Redesigning a nanobody against an actinomycete regulatory protein

A loop glycine, with no side chain to screen its backbone, lies amid the hydrophobic residues of this site. The target is a regulatory protein from Actinomycetes, possibly just one domain of it, and the binder is a nanobody. All structures and outcomes here are computed predictions, untested by experiment.

Target sequence: MRTIPVNVSAFEAWLCVMLPEPRVANPDTGELRKDRETGQTMYSVGVCAIQGRNSSVIQVTVVGEPQGLILGAPVRVSDLEATPWDRDGRSGVAWRASALAPMQAPAGGRPSSSSAASAGPGATSRGEAR

Starting binder: QVQLQESGGGLVQAGGSLRLSCAASGRTLGINSTGWYRQAPGKERELVATILITGLTHYADSVRGRFTIARDNAKNTVYLQMNSLNPEDTAVYYCNALQIYGRRNKVNLYWGQGTQVTVSS

A model of the two together, with the target as the first chain:
């Protein structure tokens, strides 16, 4: 079994701890890593997963730039998969999700929910005071 | 390195209000967000609300419109105002603090001891 689906709902929260950064394919040229099927740039996002008294920080890869993520804010994680790897005496886990979005994003994952918002869900959340 | 002290829990009638406090002390530099979580008997702990250092807030659907999270920087304290309480809000409420610091975004997560909220019908 090469890829393991993760039960995201078993975690109490997923918090953004590193904003999206494009993945680099060639550090000498700055060439970015692209998804083979869509041609879109792949991004890495740091998230903190909370379960009980434990927490783990993982780097999650997504295709395309996630919008509206804010450090410390809750993240909606979609279709998270873990792929263990072992190479040259090193081992780790590659994490991939189909989407990462603010937990209170508008339907369809679009971050602009209000014409008055300056950026992202932060202004919207503050202004709505739910 | 960071200590969190919850207070303000207690027994309240349905429809009533309580305000919980989460006072932070110690090396509080780099606390990026503070959250309230709750755990009812026999259930998993769930996120209730968060407030970021910027003042941005987030609420679970079950409490939106009834609960308000706010920060008092002078007292280094985060509050959870809970209005229109019902028996389903009965739980131990925990605060946490997410500390993100340094050039590589190092992460620490601190928890308080919890405070009991009981809502009677």
């Amino acid at each position: 079994m090469r890829t393991i689906p993760v039960n995201v709902s078993a975690f109490e929260a997923w918090l953004c701890v590193m904003l999206p950064e494009p993945r680099v394919a060639n550090p000498d040229t700055g060439e970015l890593r692209k998804d083979r099927e869509t041609g879109q740039t792949m991004y890495s996002v740091g998230v903190c997963a909370i379960q009980g008294r434990n927490s783990s920080v993982i780097q999650v890869t997504v295709v395309g730039e996630p919008q509206g993520l804010i450090l410390g804010a809750p993240v909606r994680v979609s279709d998270l998969e873990a792929t263990p790897w072992d190479r040259d005496g090193r081992s780790g886990v590659a994490w991939r999700a189909s989407a990462l979005a603010p937990m209170q994003a508008p339907a369809g994952g679009r971050p602009s929910s209000s014409s008055a918002a300056s950026a992202g869900p932060g202004a919207t959340s503050r202004g709505e005071a739910r | 390195q960071v200590q969190l002290q919850e207070s303000g829990g207690g027994l309240v009638q349905a429809g009533g209000s309580l305000r919980l406090s989460c006072a932070a002390s110690g090396r509080t530099l780099g606390i990026n967000s503070t959250g309230w979580y709750r755990q009812a008997p026999g259930k998993e702990r769930e996120l209730v609300a968060t407030i970021l250092i910027t003042g941005l807030t987030h609420y679970a659907d079950s409490v939106r419109g009834r609960f308000t999270i706010a920060r008092d920087n002078a007292k280094n304290t985060v509050y959870l105002q809970m209005n229109s309480l019902n028996p389903e809000d009965t739980a131990v409420y925990y605060c946490n603090a997410l500390q993100i610091y340094g050039r590589r975004n190092k992460v620490n997560l601190y928890w308080g001891q919890g405070t009991q909220v009981t809502v009677s019908s």

Numbering runs sequentially along each chain rather than by an antibody scheme. At the start, the binder's CDR1 meets that glycine, target G72. CDR2 lies along target I70 to P74 and reaches M103 and Q104, while CDR3 covers target L15, V17, I50 and V57. Each candidate makes swaps in the reference, the best binder so far.

Q: What verdict describes the predicted effect on binding of S33→G, T50→V and L109→Y?

A: Decline, and a large one. The candidate cannot be placed reliably on the target. In the reference, S33 of CDR1 hydrogen-bonds to the target's G72 backbone, T50 of CDR2 grazes target P74, and L109 of CDR3 rests on target I50. Glycine removes a hydroxyl and tyrosine adds bulk, so either could be responsible.

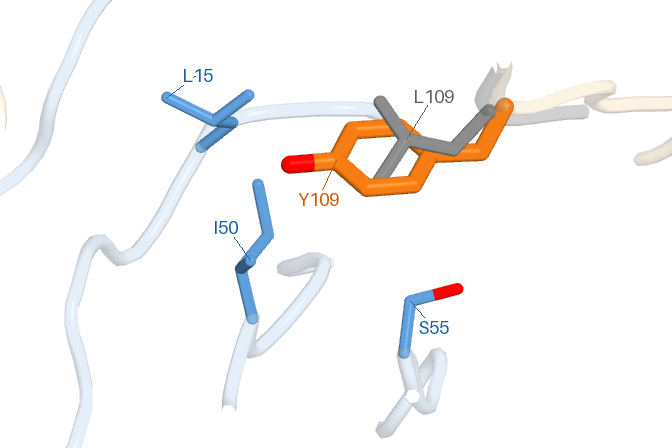
L109→Y near target L15, I50 and S55, with the old side chain gray, the new one orange and target residues blue. The close-ups each come from a single predicted structure, whose polar contacts are dashed; the description keeps to bonds found in a majority of the models.

Q: If the reference acquires T50→S, L56→F and N105→R, which way is binding expected to move?

A: Downward, by a lot. The binder shifts, with S50 still brushing target P74 and F56, in CDR2, spreading over target I70 and P106. In CDR3, R105 leans on target M18 but gives up the asparagine's hydrogen bond to the target's V17 backbone. These contacts do not explain so large a fall.

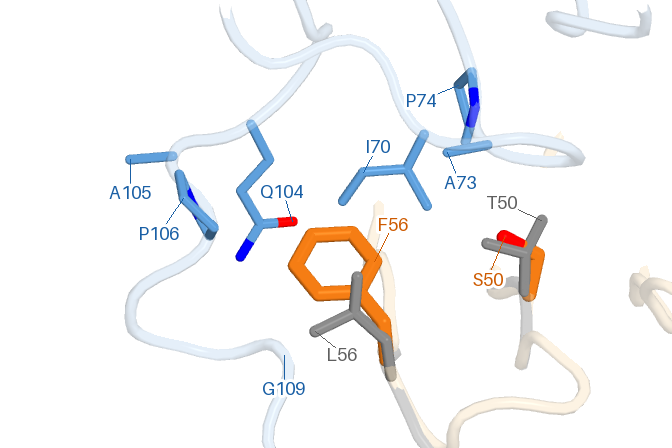
L56→F and T50→S near target I70, P74 and P106.

Q: Would H58→F and Y59→F, both in CDR2, likely compromise the binder's hold?

A: Unlikely; the predicted hold tightens. Histidine lay against target P74, M103 and Q104, whereas F58 covers target A73, P74 and P106, a nonpolar patch that plausibly favors a nonpolar ring. F59 keeps its backbone hydrogen bond to target Q104 and adds contact with target A107, whose backbone now bonds to that of binder T57. Both swaps enter the reference.

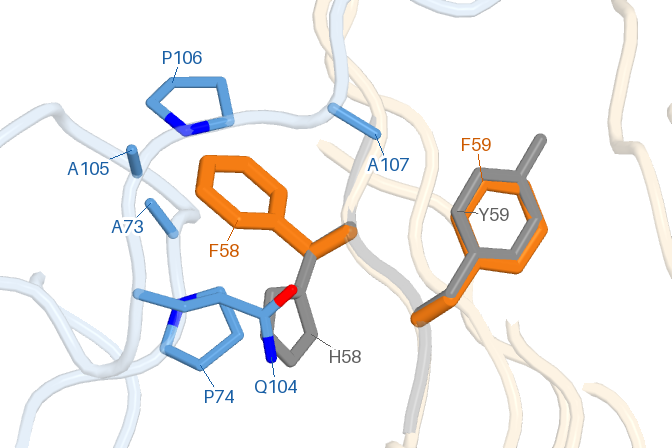
H58→F and Y59→F near target A73, P74, P106 and A107.

Q: Is predicted binding lower or higher after L56→V, F59→H and L98→D?

A: Much lower, with no dependable pose. In the reference, L56 touches target P106, F59 touches target A107, and L98 of CDR3 sits among target L15, V17 and G72. Burying a charge in that greasy pocket is the likeliest cost, though it is not tested alone.

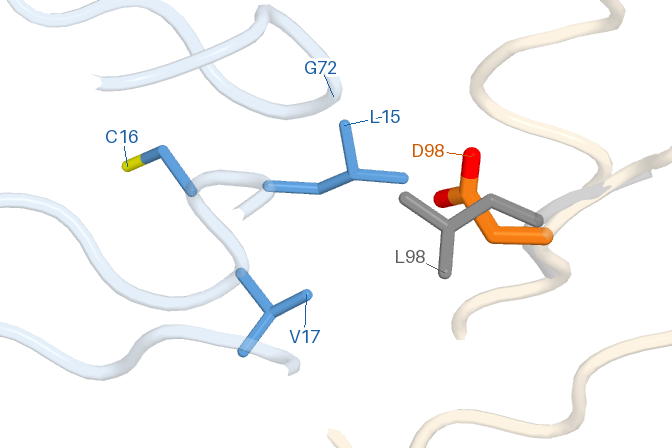
L98→D near target L15, V17 and G72.

Q: What do S33→T, L98→M and V107→F do to predicted binding?

A: Decline. T33 keeps the hydrogen bond to target G72, and F107 in CDR3 adds target C48 to the valine's partners, V17 and V57. But M98 lets go of target L15 and V17, and as the binder moves, its L52 leaves target I70 and G72. The added bulk may be displacing neighboring contacts.

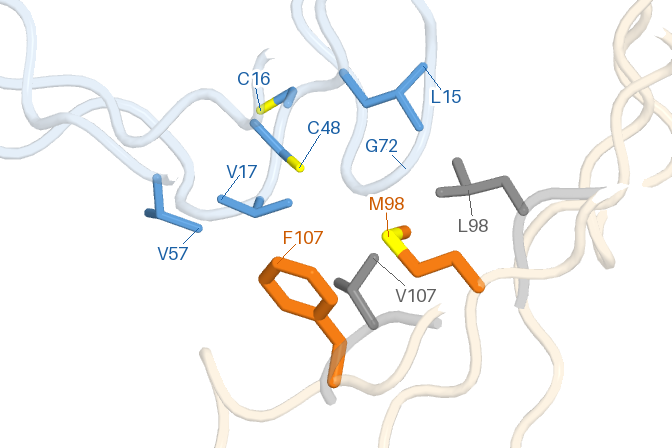
L98→M and V107→F near target L15, V17, C48 and V57.

Q: Suppose the reference takes N32→S and L52→N. Where does predicted binding go?

A: Probably nowhere. In CDR1, N32 touched target L71 and bonded to the G72 backbone, while serine only skims G72. In CDR2, N52 trades leucine's contact with target I70, G72 and A73 for a hydrogen bond to the target's L71 backbone. The binder resettles, gaining some contacts and losing others, apparently in balance. The reference stays.

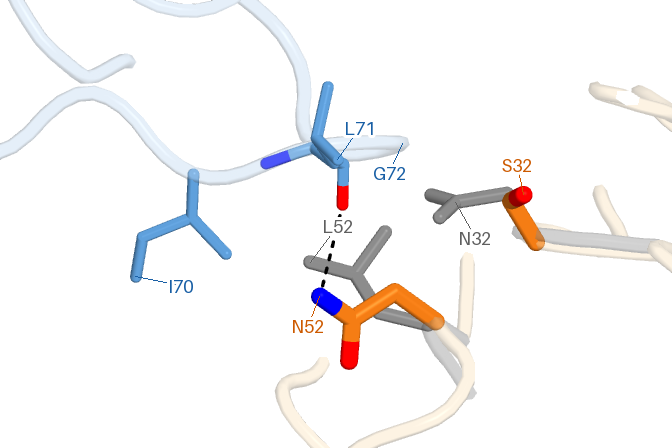
L52→N and N32→S near target I70, L71 and G72.

Q: Are N32→D, T50→F and T54→N expected to loosen the binder's hold?

A: Yes, probably. D32 loses touch with the target, and position 54 in CDR2 has no lasting contact either way. F50 reaches target L15 and P74, but the binder moves, breaking the S33 hydrogen bond to target G72 and the salt bridge from framework R45 to target E12. The ring may cost more in polar anchors than it earns in packing.

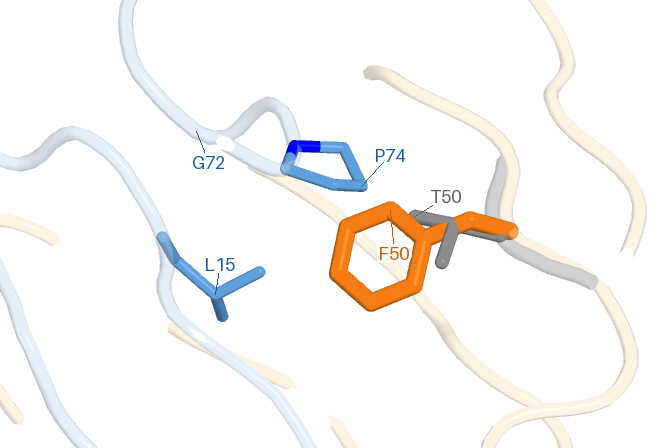
T50→F near target L15, G72 and P74.

Q: Do L52→W, T57→L and L109→Y leave predicted binding lower or higher?

A: Far lower, and no trustworthy complex emerges. The reference fits L52 against target I70, G72 and A73, bonds T57 of CDR2 to the backbone of target A107, and sets L109 on target I50. All three replacements are larger, so crowding is a reasonable guess.

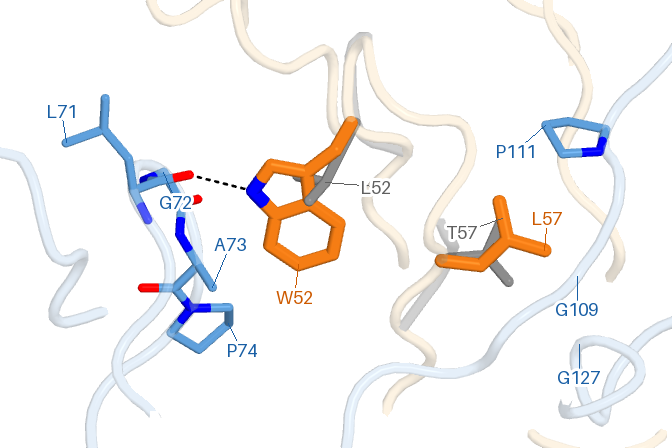
L52→W and T57→L near target L71, G72, A73 and P74.

Q: Which word sums up the predicted change in binding from T34→N, L52→I and F59→Y?

A: None. Position 34 in CDR1 stays off the target, and I52, the same size as leucine, keeps its partners. Y59 retains the backbone bond to target Q104 but loses target A107, and binder N105 drops its bond to target V17. The reference stays. Since restoring tyrosine seems to cost little, F58 may account for most of the earlier gain.

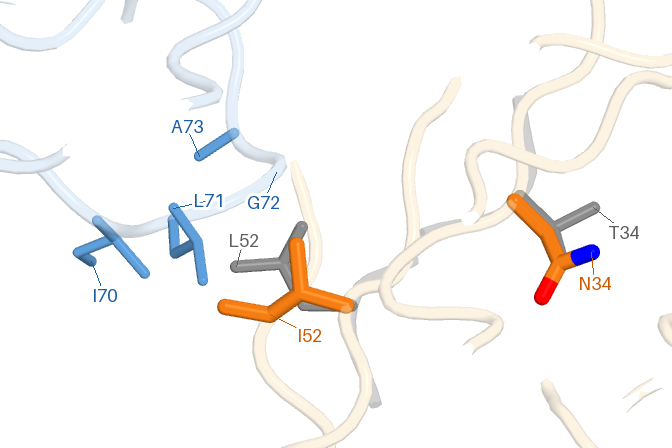
L52→I and T34→N near target I70, G72 and A73.

Q: Were the reference to gain S33→N, T54→D and L109→E, which way would predicted binding move?

A: Sharply downward, leaving the binder without a credible position. T54 had no stable contact to lose. Asparagine may be too long for serine's place against target G72, and glutamate would put a charge against hydrophobic target I50.

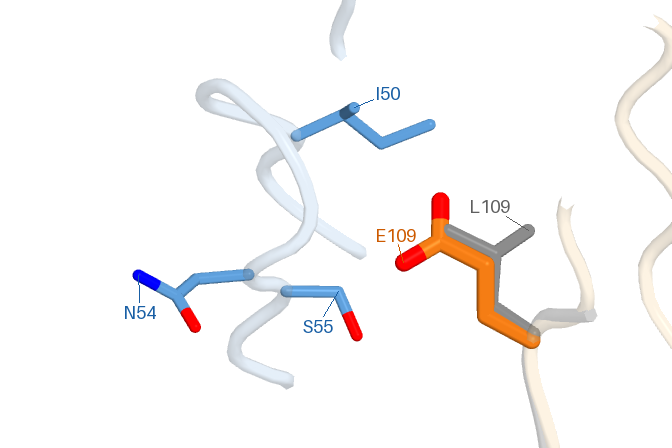
L109→E near target I50, N54 and S55.

Q: Would L52→Y, T57→I and L109→F be expected to weaken the hold?

A: Yes, severely; the placement becomes too uncertain to read. Rings again replace the leucines facing target G72 and I50, and position 57 again loses its hydroxyl beside target A107. The pattern echoes the tryptophan candidate, without singling out one swap.

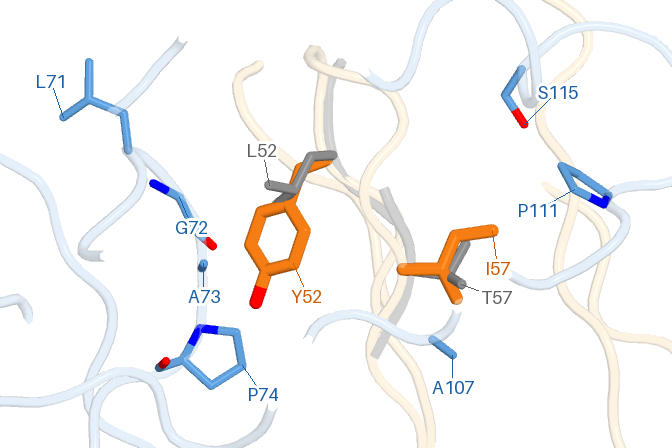
L52→Y and T57→I near target G72, A73 and A107.

Q: After T54→S, F58→L and L109→I, is computed binding lower or higher?

A: Much lower, with no convincing pose, although the swaps look mild. Leucine removes the flat ring covering target A73, P74 and P106, and isoleucine branches differently against target I50. Shape may matter here as well as hydrophobicity.

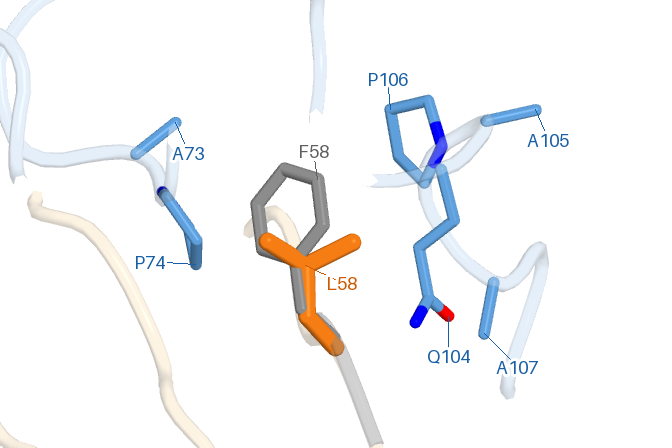
F58→L near target A73, P74 and P106.

Q: What verdict fits the predicted effect of L56→K and V107→A on binding?

A: Decline, a steep one, and the complex is left unresolved. Lysine brings a charge to where L56 met target P106. Alanine is probably too short to fill valine's space against target V17 and V57. Either could contribute.

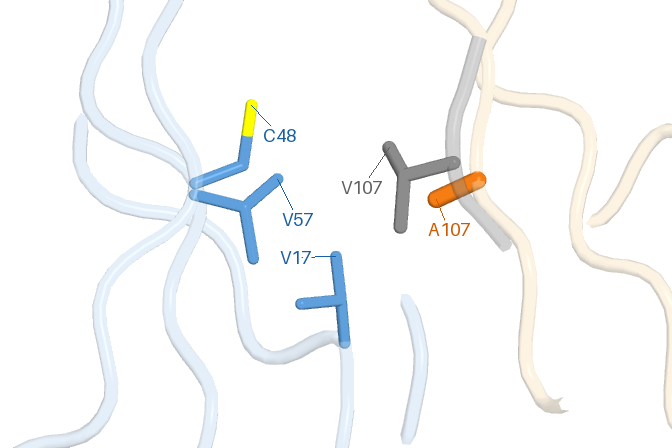
V107→A near target V17, C48 and V57.

Q: If the reference picks up L52→N, G102→P and N105→R, where is binding expected to head?

A: Upward. N52 again bonds to the target's L71 backbone. P102 just grazes target L71 and may stiffen CDR3. R105 gives up the bond to target V17 but lies along target M18 and forms a salt bridge with target E21. The binder shifts, bringing L56 onto target I70 and F58 onto target M103. N52 and R105 each appeared earlier without a gain, so context seems to matter. All three swaps are carried forward.

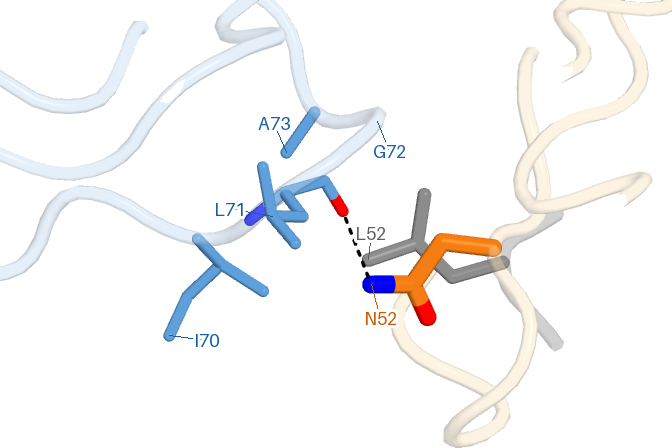
L52→N near target I70, L71, G72 and A73.

Q: Would N32→D, T34→N and L56→D likely undermine the hold?

A: Unlikely; it is predicted to tighten. D32 leaves target L71 and faintly touches target R130, N34 stays clear, and D56 keeps contact with target I70. As the binder moves, its R45 escapes the like charge of target R53, T50 settles on target P74, and R105 reaches target Q59, though L98 leaves target L15 and V17. Eased repulsion may help, but no single swap can be credited. This becomes the reference.

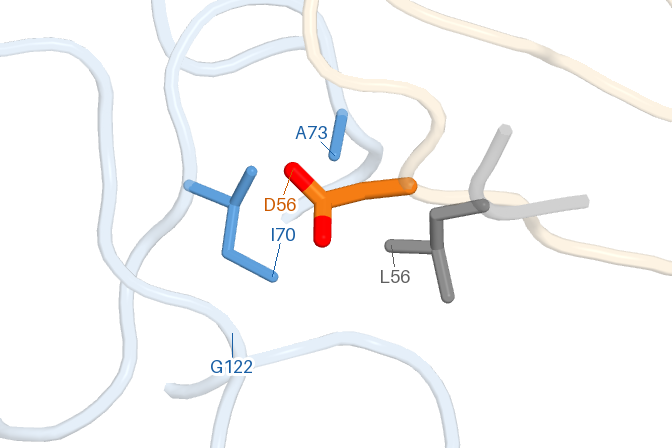
L56→D near target I70 and A73.

Q: Is modelled binding lower or higher with S33→G, F58→L and F59→L?

A: Lower. The binder shifts, and G33 loses serine's hydrogen bond and close fit to target G72. L58 still meets target P74, M103 and Q104, and L59 keeps the backbone bond to Q104. The missing hydroxyl is the clearest loss, though the missing ring at 58 may matter too.

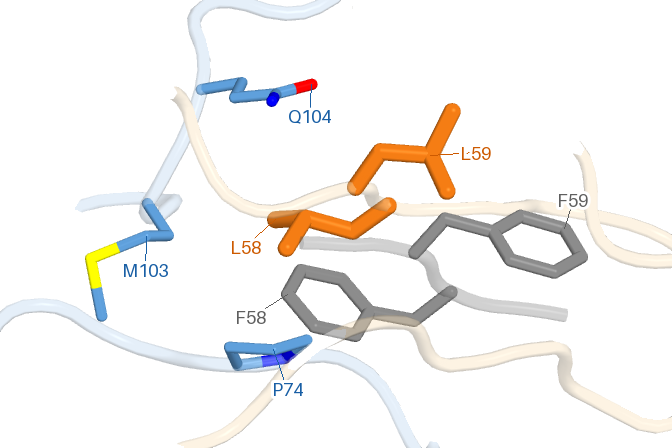
F58→L and F59→L near target P74, M103 and Q104.

Q: How do G30→R and F59→L change predicted binding?

A: None. Despite some movement, position 30 in CDR1 remains away from the target. L59 still bonds to target Q104 through its backbone, which needs no ring. This points to position 33 or 58 as the source of the previous decline. The reference stays.

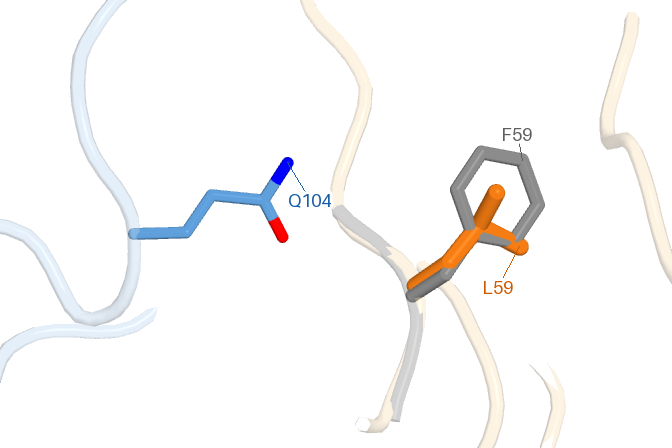
F59→L beside target Q104.

Q: Given N52→L, T54→V and F59→Y, which way would predicted binding move?

A: Downward, most likely. L52 regains target I70, G72 and A73 but cannot make asparagine's bond to target L71. V54 loses a faint contact with target A123, and Y59 keeps its backbone bond. The shifted binder also loses the S33 bond to target G72, along with the contacts of D56 with target I70 and F58 with target M103. Asparagine at 52 may help hold this arrangement together.

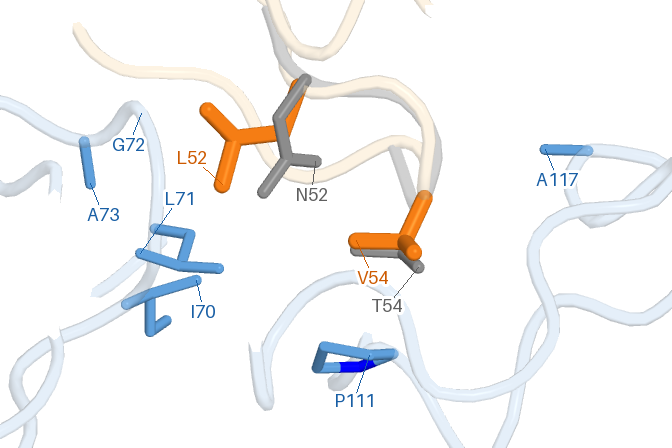
N52→L and T54→V near target I70, L71, G72 and A73.

The best design overall carries N32→D, T34→N, L52→N, L56→D, H58→F, Y59→F, G102→P and N105→R. It is predicted to bind far better than the start, with a confidently modelled interface.

Final binder: QVQLQESGGGLVQAGGSLRLSCAASGRTLGIDSNGWYRQAPGKERELVATINITGDTFFADSVRGRFTIARDNAKNTVYLQMNSLNPEDTAVYYCNALQIYPRRRKVNLYWGQGTQVTVSS

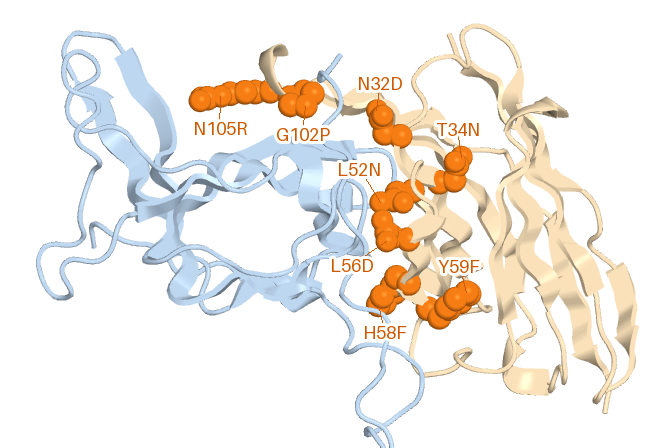
The final complex, with the target pale blue, the binder pale orange and the changed side chains as orange spheres.

The predictions favor small polar binder side chains facing the target's exposed loop backbone: serine at 33 for G72 and, in the final context, asparagine at 52 for L71. They favor phenylalanine at binder position 58 over target P74, while 59 works through its backbone and accepts tyrosine or leucine. In CDR3, medium aliphatic side chains suit the hydrophobic strands, with binder I100 and V107 on target V17 and binder L109 on target I50. Binder R105 lies along target M18 and Q59, and framework R45 pairs with target E12.

The changes to avoid are rings at binder positions 50 and 52, charge at 98, resizing 107, and replacing S33 or L109. Every candidate that alters L109 is predicted to fare far worse. Because swaps always come in groups, these cautions remain inferences.